User: The target is a Bro-N domain-containing protein from Bacteroidales, possibly just one domain of it: MENRGYITITGLENKDEQPIVSVKIENGNVWMTKHELARLFGVFVQTIDANVRSIFKSRLLYDGDVTTTEKQDKSIVTYYNLEAIIFLSFRINTYCTKLFREWVLNSLCEHKRLQEKKPEVLVVFNPGSNRTTISYN

The starting nanobody is: ELQLVESGGGLVQAGGSLTVSCAASGFTIDYHIMHWSRQAPGKERELVATIDLPGETEYADTVKGRFTISRDNAKNTLYLQMNSLKPEDTAMYYCARRSPGLYPSYYWGQGTQVTVSG

A model of the two together, with the target as the first chain:
């Protein structure tokens, strides 16, 4: 699967480094395999499996809404979208899920701060040009 | 400054027990996936035991029930308790770190020799 975005965490190598969570959203989403999520969050794949199963059993998310599959060579690969990834990050407690949850919360707060901060150039306003809002990826 | 230093290897009789340890410096041990691997002469390196960030463990089938991986986060130290040792367990034992994330980095210690005489 190409152009599926990514989530990664860097800066964990040494105590002197500051961790950085990097998220690239492609076509409004991020798609990751359970093995990638296990590596991202620092848990075994079985932990990802158990939590995904619990989320679907509880009807908090539906499999068809947050997953897609792709045939790769000799197997079928399942990808989990950003909504599923966020749910998983709140059910699993590691330093890495904490960093990702902080990124999620900071992104929300950053979005709200940008909405409250309007461009000053309203007198040259073309109402159709959206001069008061800047879209960020 | 980043280091993994294994110790505790040696000669032990079959059926005996031995604990090897790995002192880590320059990083926080429970922020990474840690594992023990071993390499016998003329063989490929084999994953022996893994401990994840929350402390869950996995073992190679050849050592299940005999070996226990653990860590002491206050001492920043990884352990491998080896019981019921067999001559087949003779190998250089390596401590290793794998950073979490999409592009994990790996770091290996220099190893400690375990020799099991029959």
């Amino acid at each position: 699967m190409e152009n599926r975005g990514y989530i990664t965490i860097t800066g964990l190598e040494n105590k002197d480094e500051q961790p950085i969570v990097s998220v690239k959203i492609e076509n409004g989403n991020v798609w990751m395999t359970k093995h990638e999520l296990a590596r991202l969050f620092g848990v075994f794949v079985q932990t990802i499996d158990a939590n995904v199963r619990s989320i679907f059993k509880s009807r908090l998310l539906y499999d068809g809404d947050v997953t897609t599959t792709e045939k790769q060579d000799k197997s079928i690969v399942t990808y989990y979208n950003l909504e599923a990834i966020i749910f998983l990050s709140f059910r699993i407690n590691t330093y890495c899920t904490k960093l990702f949850r902080e990124w999620v919360l900071n992104s929300l707060c950053e979005h709200k701060r940008l909405q409250e901060k309007k461009p000053e150039v309203l007198v040259v306003f073309n109402p159709g040009s959206n001069r008061t809002t800047i879209s960020y990826n | 400054e980043l280091q993994l230093v294994e110790s505790g290897g040696g000669l032990v009789q079959a059926g005996g027990s031995l604990t090897v340890s790995c002192a880590a410096s320059g990083f926080t041990i429970d922020y990474h996936i840690m594992h023990w691997s071993r390499q016998a002469p003329g063989k490929e390196r084999e994953l022996v035991a893994t401990i994840d960030l929350p402390g869950e463990t996995e073992y190679a089938d050849t050592v299940k029930g005999r070996f226990t991986i653990s860590r002491d986060n206050a001492k920043n130290t990884l352990y491998l308790q080896m019981n019921s040792l067999k001559p087949e367990d003779t190998a250089m034992y390596y401590c290793a770190r794998r950073s979490p994330g999409l592009y994990p980095s790996y770091y290996w210690g220099q190893g400690t020799q375990v020799t099991v005489s029959g």

Where does it sit on the target?

Expert: The site centres on a target loop, Gly42, Val43 and Phe44, which the binder's CDR2 covers along with nearby Thr94. CDR1 and CDR3 reach a second target loop, Leu12 to Lys15, and helical residues including Arg39, Tyr95 and Cys96. Numbering runs sequentially along each chain, not by an antibody scheme. Every structure here, and every gain, loss or neutral effect, is a computational estimate rather than a measurement.

User: Each variant builds on the best design so far, the template. What do F27H and L53W do together?

Expert: Binder Phe27 grazes target Glu13 and Lys15, while Leu53 rests against target Gly42 and Thr94 and shares a backbone hydrogen bond with Gly42. The pair is predicted to diminish binding sharply. No reliable pose emerges. Tryptophan may be too bulky where the backbones meet, though neither substitution is tested alone.

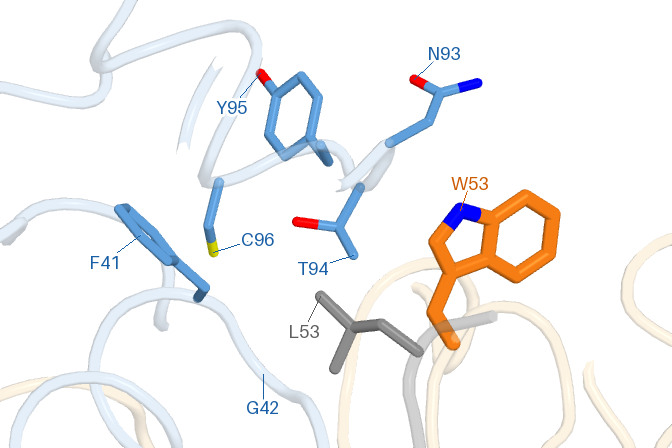
L53W laid onto the template's pose, with the old side chain gray, the new one orange, and target residues including Gly42 and Thr94 blue. Only one of the repeated predictions is pictured each time, with dashes for its possible hydrogen bonds; the text follows the consensus of the predictions, so the two can differ.

User: How about I33N with P100V?

Expert: Binder Ile33 lies against target Gly42, and Pro100 against target Leu12 and Cys96. This variant is predicted to be very damaging, and its placement is uncertain. A polar amide may suit the nonpolar contact at 33 poorly, or losing proline may loosen CDR3.

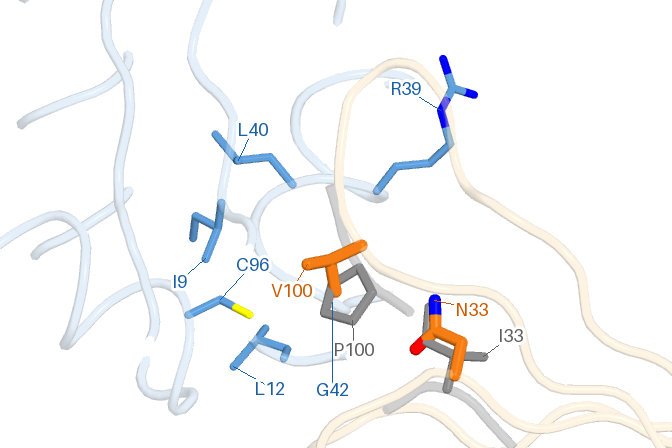
P100V and I33N near target Leu12, Gly42 and Cys96.

User: And E56R with R98F?

Expert: Binder Glu56 leans on target Phe44, whereas Arg98 has no lasting target contact. Binding is predicted to diminish greatly. Without a dependable pose, the cause stays open; both substitutions change the charge of their loops.

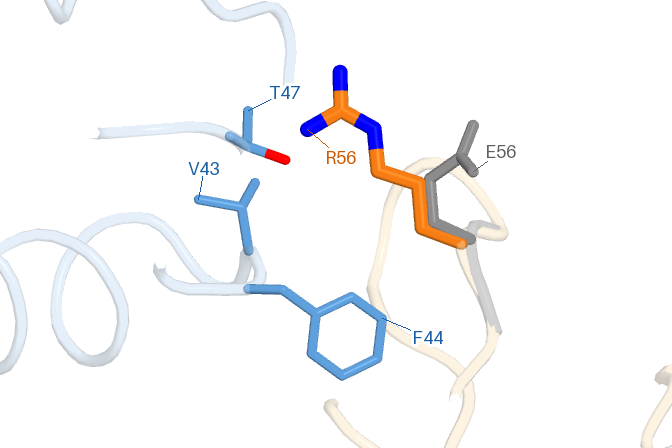
E56R laid onto the template's pose beside target Val43, Phe44 and Thr47.

User: What about F27M, P54V and E58Y?

Expert: Binder Phe27 skims target Glu13 and Lys15, Pro54 contacts target Val43 and Thr94, and Glu58 touches target Phe44 while hydrogen-bonding to Gln46. The trio is predicted to be tolerated, with no clear gain, so the template stays. Met27 remains peripheral, Val54 keeps only Val43, and Tyr58 keeps only Phe44. Binder Ser99 also loses its hydrogen bond to target Glu13. The lost contacts may be minor, or the effects may offset each other.

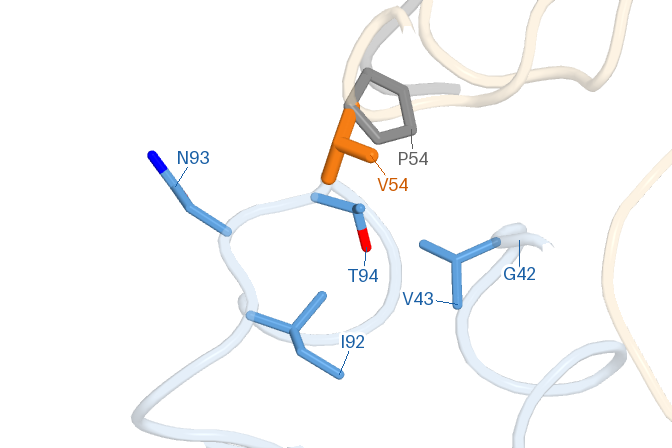
P54V beside target Val43, Ile92 and Thr94.

User: What does T50W do?

Expert: Binder Thr50 sits against target Phe44. Tryptophan here is predicted to be severely damaging. The complex cannot be modelled with confidence, plausibly because a double ring does not fit among the binder residues already surrounding Phe44.

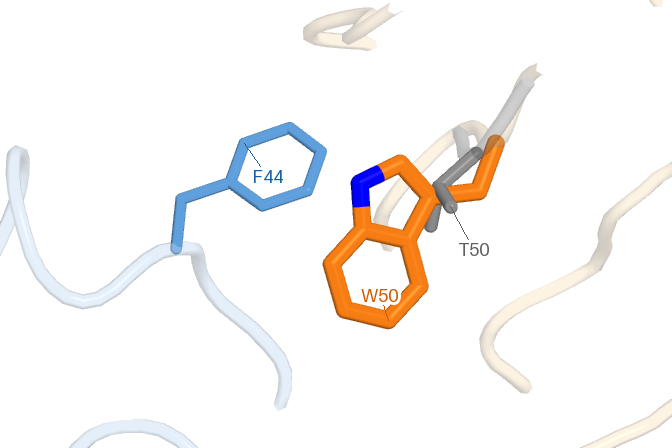
T50W next to target Phe44.

User: And P54L?

Expert: Binder Pro54 touches target Val43 and Thr94. The substitution is predicted to boost binding strongly, and this variant becomes the template. Leu54 keeps both partners, although the bond from binder Ser99 to target Glu13 drops out. Leucine probably fills this largely nonpolar patch better, reaching farther than proline or valine can.

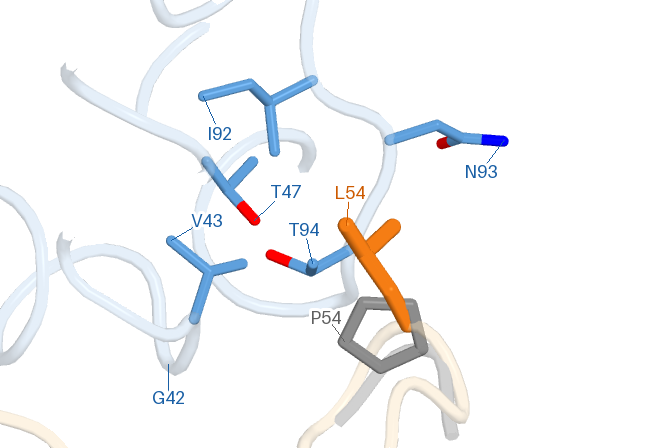
P54L among target Val43, Thr47, Ile92 and Thr94.

User: What happens with D52P, E58R and R97K?

Expert: Binder Asp52 contacts target Val43 and Phe44 and hydrogen-bonds to the Phe44 backbone. Glu58 meets target Phe44 and Gln46, and Arg97 holds target Glu13 through a salt bridge and a bond to its backbone. Together the substitutions are predicted to diminish binding steeply. No trustworthy pose results. Proline cannot reproduce aspartate's hydrogen bond, which makes it a suspect, but the three effects are inseparable.

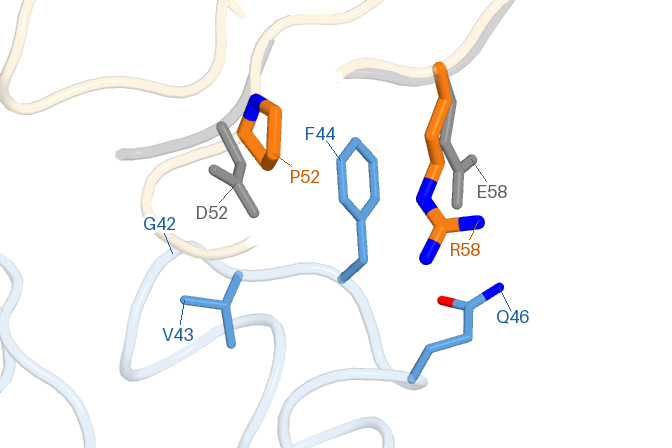
E58R and D52P laid onto the template's pose near target Val43, Phe44 and Gln46.

User: What about E58A alone?

Expert: Binder Glu58 lies along target Phe44 and hydrogen-bonds to Gln46. Alanine is predicted to be tolerated, leaving the template unchanged. Ala58 still touches Phe44 but cannot bond to Gln46, suggesting that this bond adds little, perhaps because water competes for it.

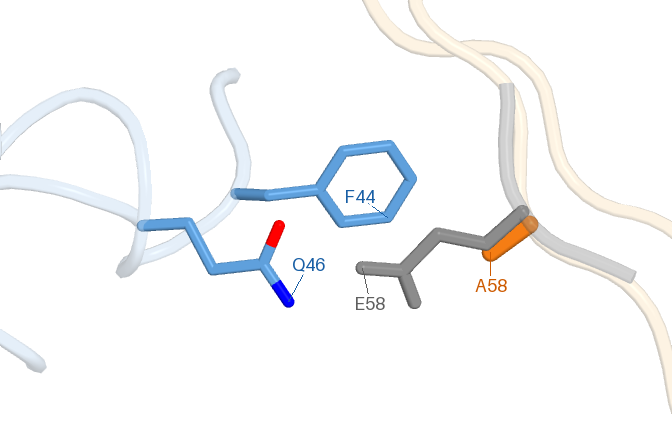
E58A with target Phe44 and Gln46.

User: And T28D with E58K?

Expert: Binder Thr28 has no steady partner on the target, while Glu58 has those same Phe44 and Gln46 contacts. This pair is predicted to be advantageous, and both substitutions join Leu54 in the template. Asp28 forms a salt bridge with target Lys15, and Lys58 preserves both contacts despite the reversed charge. The new bridge could explain the gain, but so could the lysine.

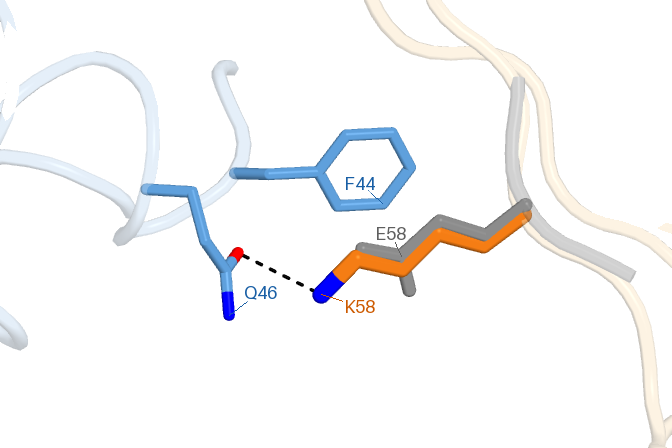
E58K beside target Phe44 and Gln46.

User: How does H32F fare?

Expert: Binder His32 rests on target Leu12 and hydrogen-bonds to its backbone. On this template, phenylalanine is predicted to be highly damaging. Phe32 contacts target Leu12 and Glu13, but its ring cannot make the hydrogen bond, and in these surroundings the added packing apparently does not compensate.

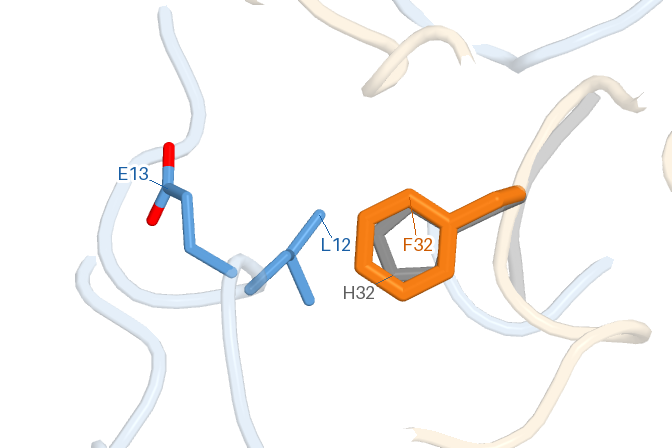
H32F against target Leu12 and Glu13.

User: And S99I?

Expert: In the current template, binder Ser99 again hydrogen-bonds to target Glu13. Isoleucine is predicted to diminish binding drastically, and no pose is convincing. Earlier variants lose that bond without evident harm, so the likelier problem is a branched, nonpolar side chain crowding a charged neighbour.

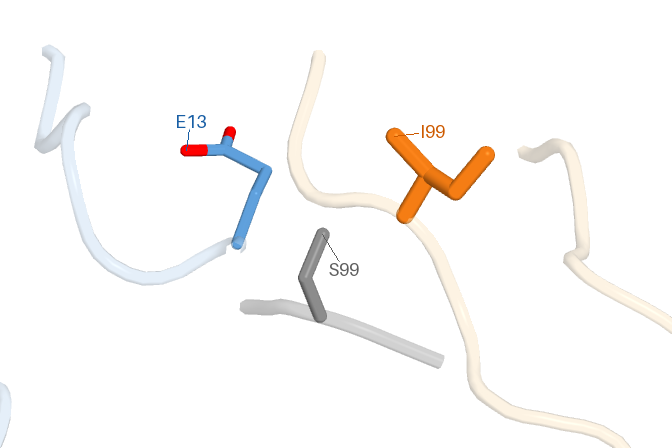
S99I next to target Glu13.

User: What does P100N do?

Expert: Binder Pro100 nestles against target Leu12 and Cys96. The predicted effect is roughly neutral, so the template keeps proline. Asn100 retains only Leu12. Binder His32 gains contact with target Glu13 as Arg97 loses its salt bridge there, Gly101 bonds differently to target Arg39, and Leu102 trades target Glu36 for Tyr6. CDR3 seems able to settle into a comparable alternative arrangement.

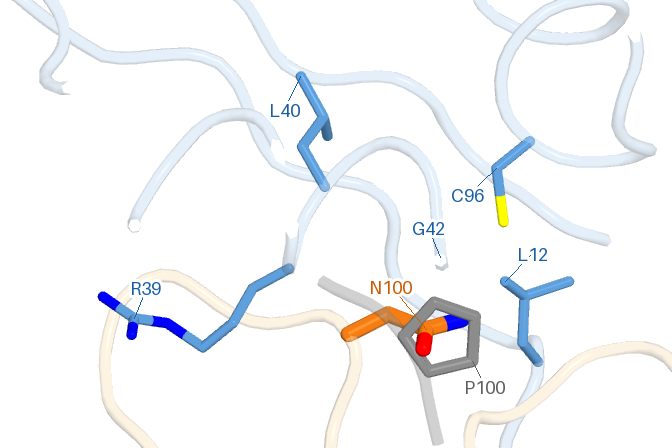
P100N near target Leu12, Arg39 and Cys96.

User: What about L54H?

Expert: Binder Leu54 covers target Val43 and Thr94. Histidine is predicted to be very damaging. There is no reliable structure to inspect, but a rigid, polar ring probably fits this patch less well than leucine's aliphatic chain.

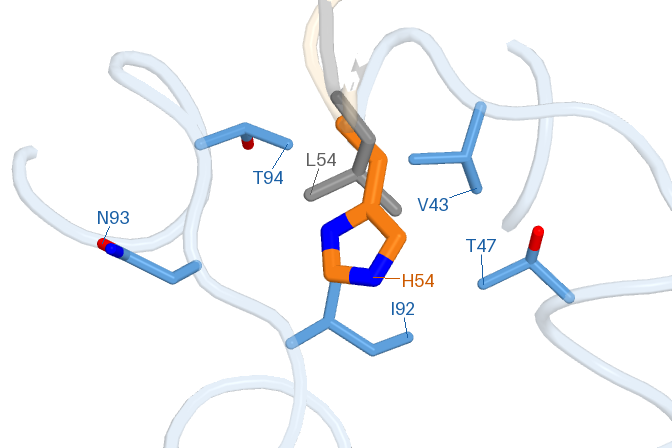
L54H among target Val43, Ile92 and Thr94.

User: Suppose H32F, R98Q and Y103S are combined?

Expert: Binder His32 touches and bonds to target Leu12, Arg98 lacks a steady target partner, and Tyr103 only brushes target Thr8. The combination is predicted to be tolerated, without displacing the template. Phe32 meets target Leu12 and Glu13, while Gln98 and Ser103 graze target Arg39. The backbones of binder Gly101 and Leu102 gain bonds to Arg39, and Leu102 reaches target Tyr6; binder Arg97 loses its salt bridge and Pro100 its packing. Since H32F alone fares so badly, the CDR3 substitutions appear to compensate, possibly by repositioning that loop.

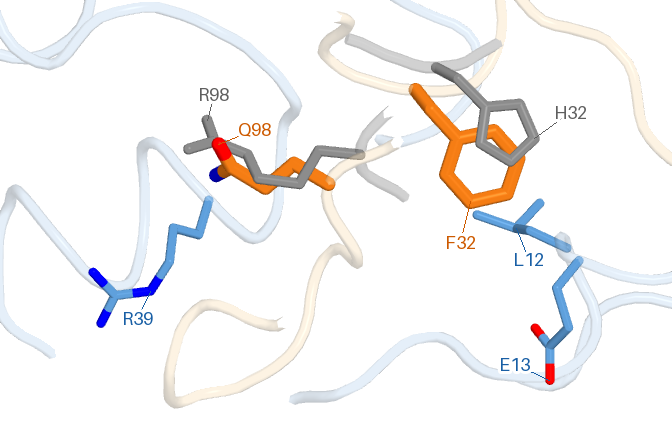
H32F and R98Q with target Leu12, Glu13 and Arg39.

User: And L54N, E56D and Y103P?

Expert: Binder Leu54 sits on target Val43 and Thr94, Glu56 lies on target Phe44, and Tyr103 skims target Thr8. These substitutions are predicted to diminish binding substantially. Asn54 makes only glancing contacts with target Gly42, Val43, Asn93 and Thr94. Asp56 keeps Phe44, Pro103 has no steady contact, and binder Leu102 picks up target Arg39. Lost nonpolar packing at 54 is a plausible cause, though not an isolated one.

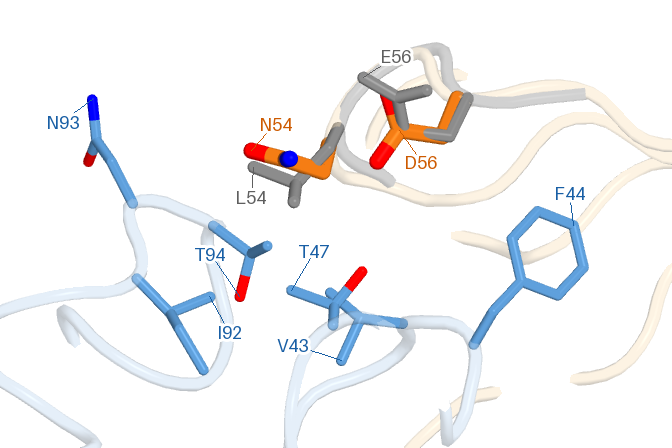
L54N and E56D near target Val43, Phe44 and Thr94.

User: What of Y31R, L53W and L102Y?

Expert: Binder Tyr31 rests on target Tyr95, and Leu53 on target Gly42 and Thr94, with its backbone bond to Gly42. Leu102 touches target Glu36 and bonds through its backbone to target Thr8. The variant is predicted to be severely damaging, and yields no credible pose. Both variants containing L53W behave this way, which fits crowding at 53 without proving it.

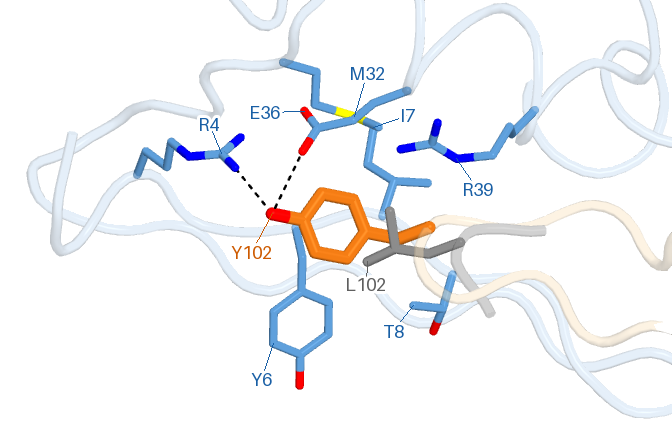
L102Y near target Tyr6, Thr8, Glu36 and Arg39.

User: How about H32F, R98Q and P100N?

Expert: Binder His32 contacts target Leu12 and its backbone, Arg98 has no stable contact, and Pro100 lies against target Leu12 and Cys96. This set is predicted to boost binding, and all three enter the template. Phe32 presses on target Leu12 and Glu13, Gln98 brushes target Arg39, and Asn100 lightly touches target residues including Ile9, Leu40 and Cys96. Binder Phe27 gains packing with target Glu13, Ile33 with target Val43, and Gly101 bonds to target Arg39 in a new way. Binder Asp28 and Arg97 lose their salt bridges. Because H32F alone is predicted to be damaging and P100N alone neutral, the benefit probably comes from CDR1 and CDR3 adjusting together, although R98Q is never tested by itself.

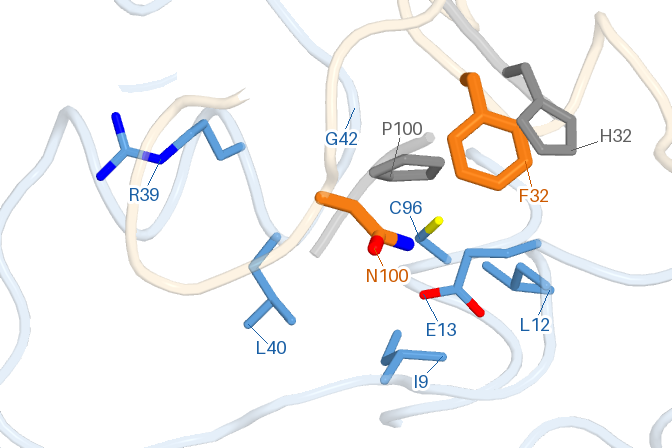
P100N and H32F with target Leu12, Glu13, Arg39 and Cys96.

User: And L54G?

Expert: Binder Leu54 still lies against target Val43 and Thr94. Glycine is predicted to diminish binding greatly, with no well-defined pose. Removing the side chain likely leaves the patch uncovered and makes CDR2 floppier.

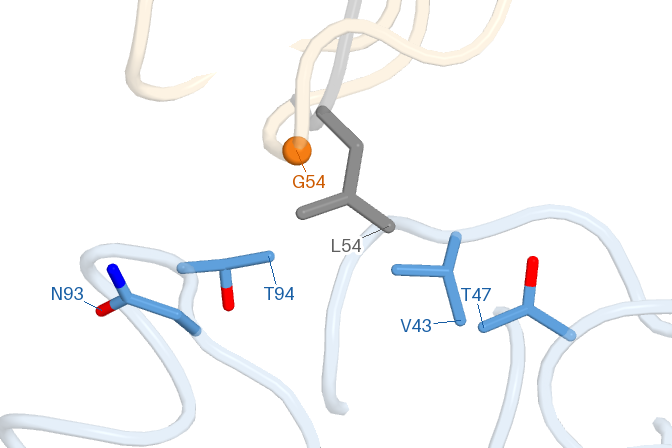
L54G beside target Val43, Thr47 and Thr94.

User: Which design ranks highest overall?

Expert: The one carrying T28D, H32F, P54L, E58K, R98Q and P100N. Its interface is modelled with confidence, and it is predicted to bind far better than the starting nanobody.

Its sequence is: ELQLVESGGGLVQAGGSLTVSCAASGFDIDYFIMHWSRQAPGKERELVATIDLLGETKYADTVKGRFTISRDNAKNTLYLQMNSLKPEDTAMYYCARQSNGLYPSYYWGQGTQVTVSG

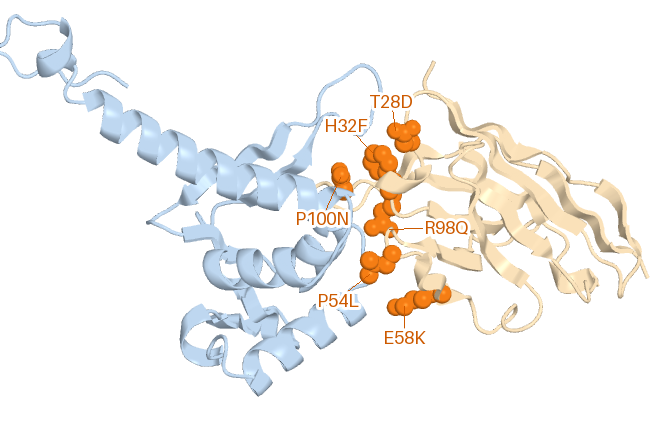
The whole final complex, with the target pale blue, the binder pale orange, and side chains that differ from the start as orange spheres.

User: What does this target want from a binder?

Expert: The predictions most clearly favor leucine at binder position 54, against target Val43 and Thr94; proline, histidine and glycine all do much worse. Around it, they favor keeping binder Asp52 and Leu53, which hydrogen-bond to the target backbone, Ile33 against target Gly42, and a compact Thr50 beside target Phe44. Binder Glu56 and Lys58 also flank that ring, with 58 accepting either charge or alanine.

Near target Leu12, Glu13 and Arg39, the predictions favor choosing binder residues as a set: Phe32 with Gln98 and Asn100, a small serine at 99, and the backbones of Gly101 and Leu102 bonding to Arg39. Salt bridges appear negotiable when packing improves. The predictions argue against bulk at 50, 99 and probably 53, against polar or missing side chains at 54, and against introducing Phe32 without accompanying changes in CDR3.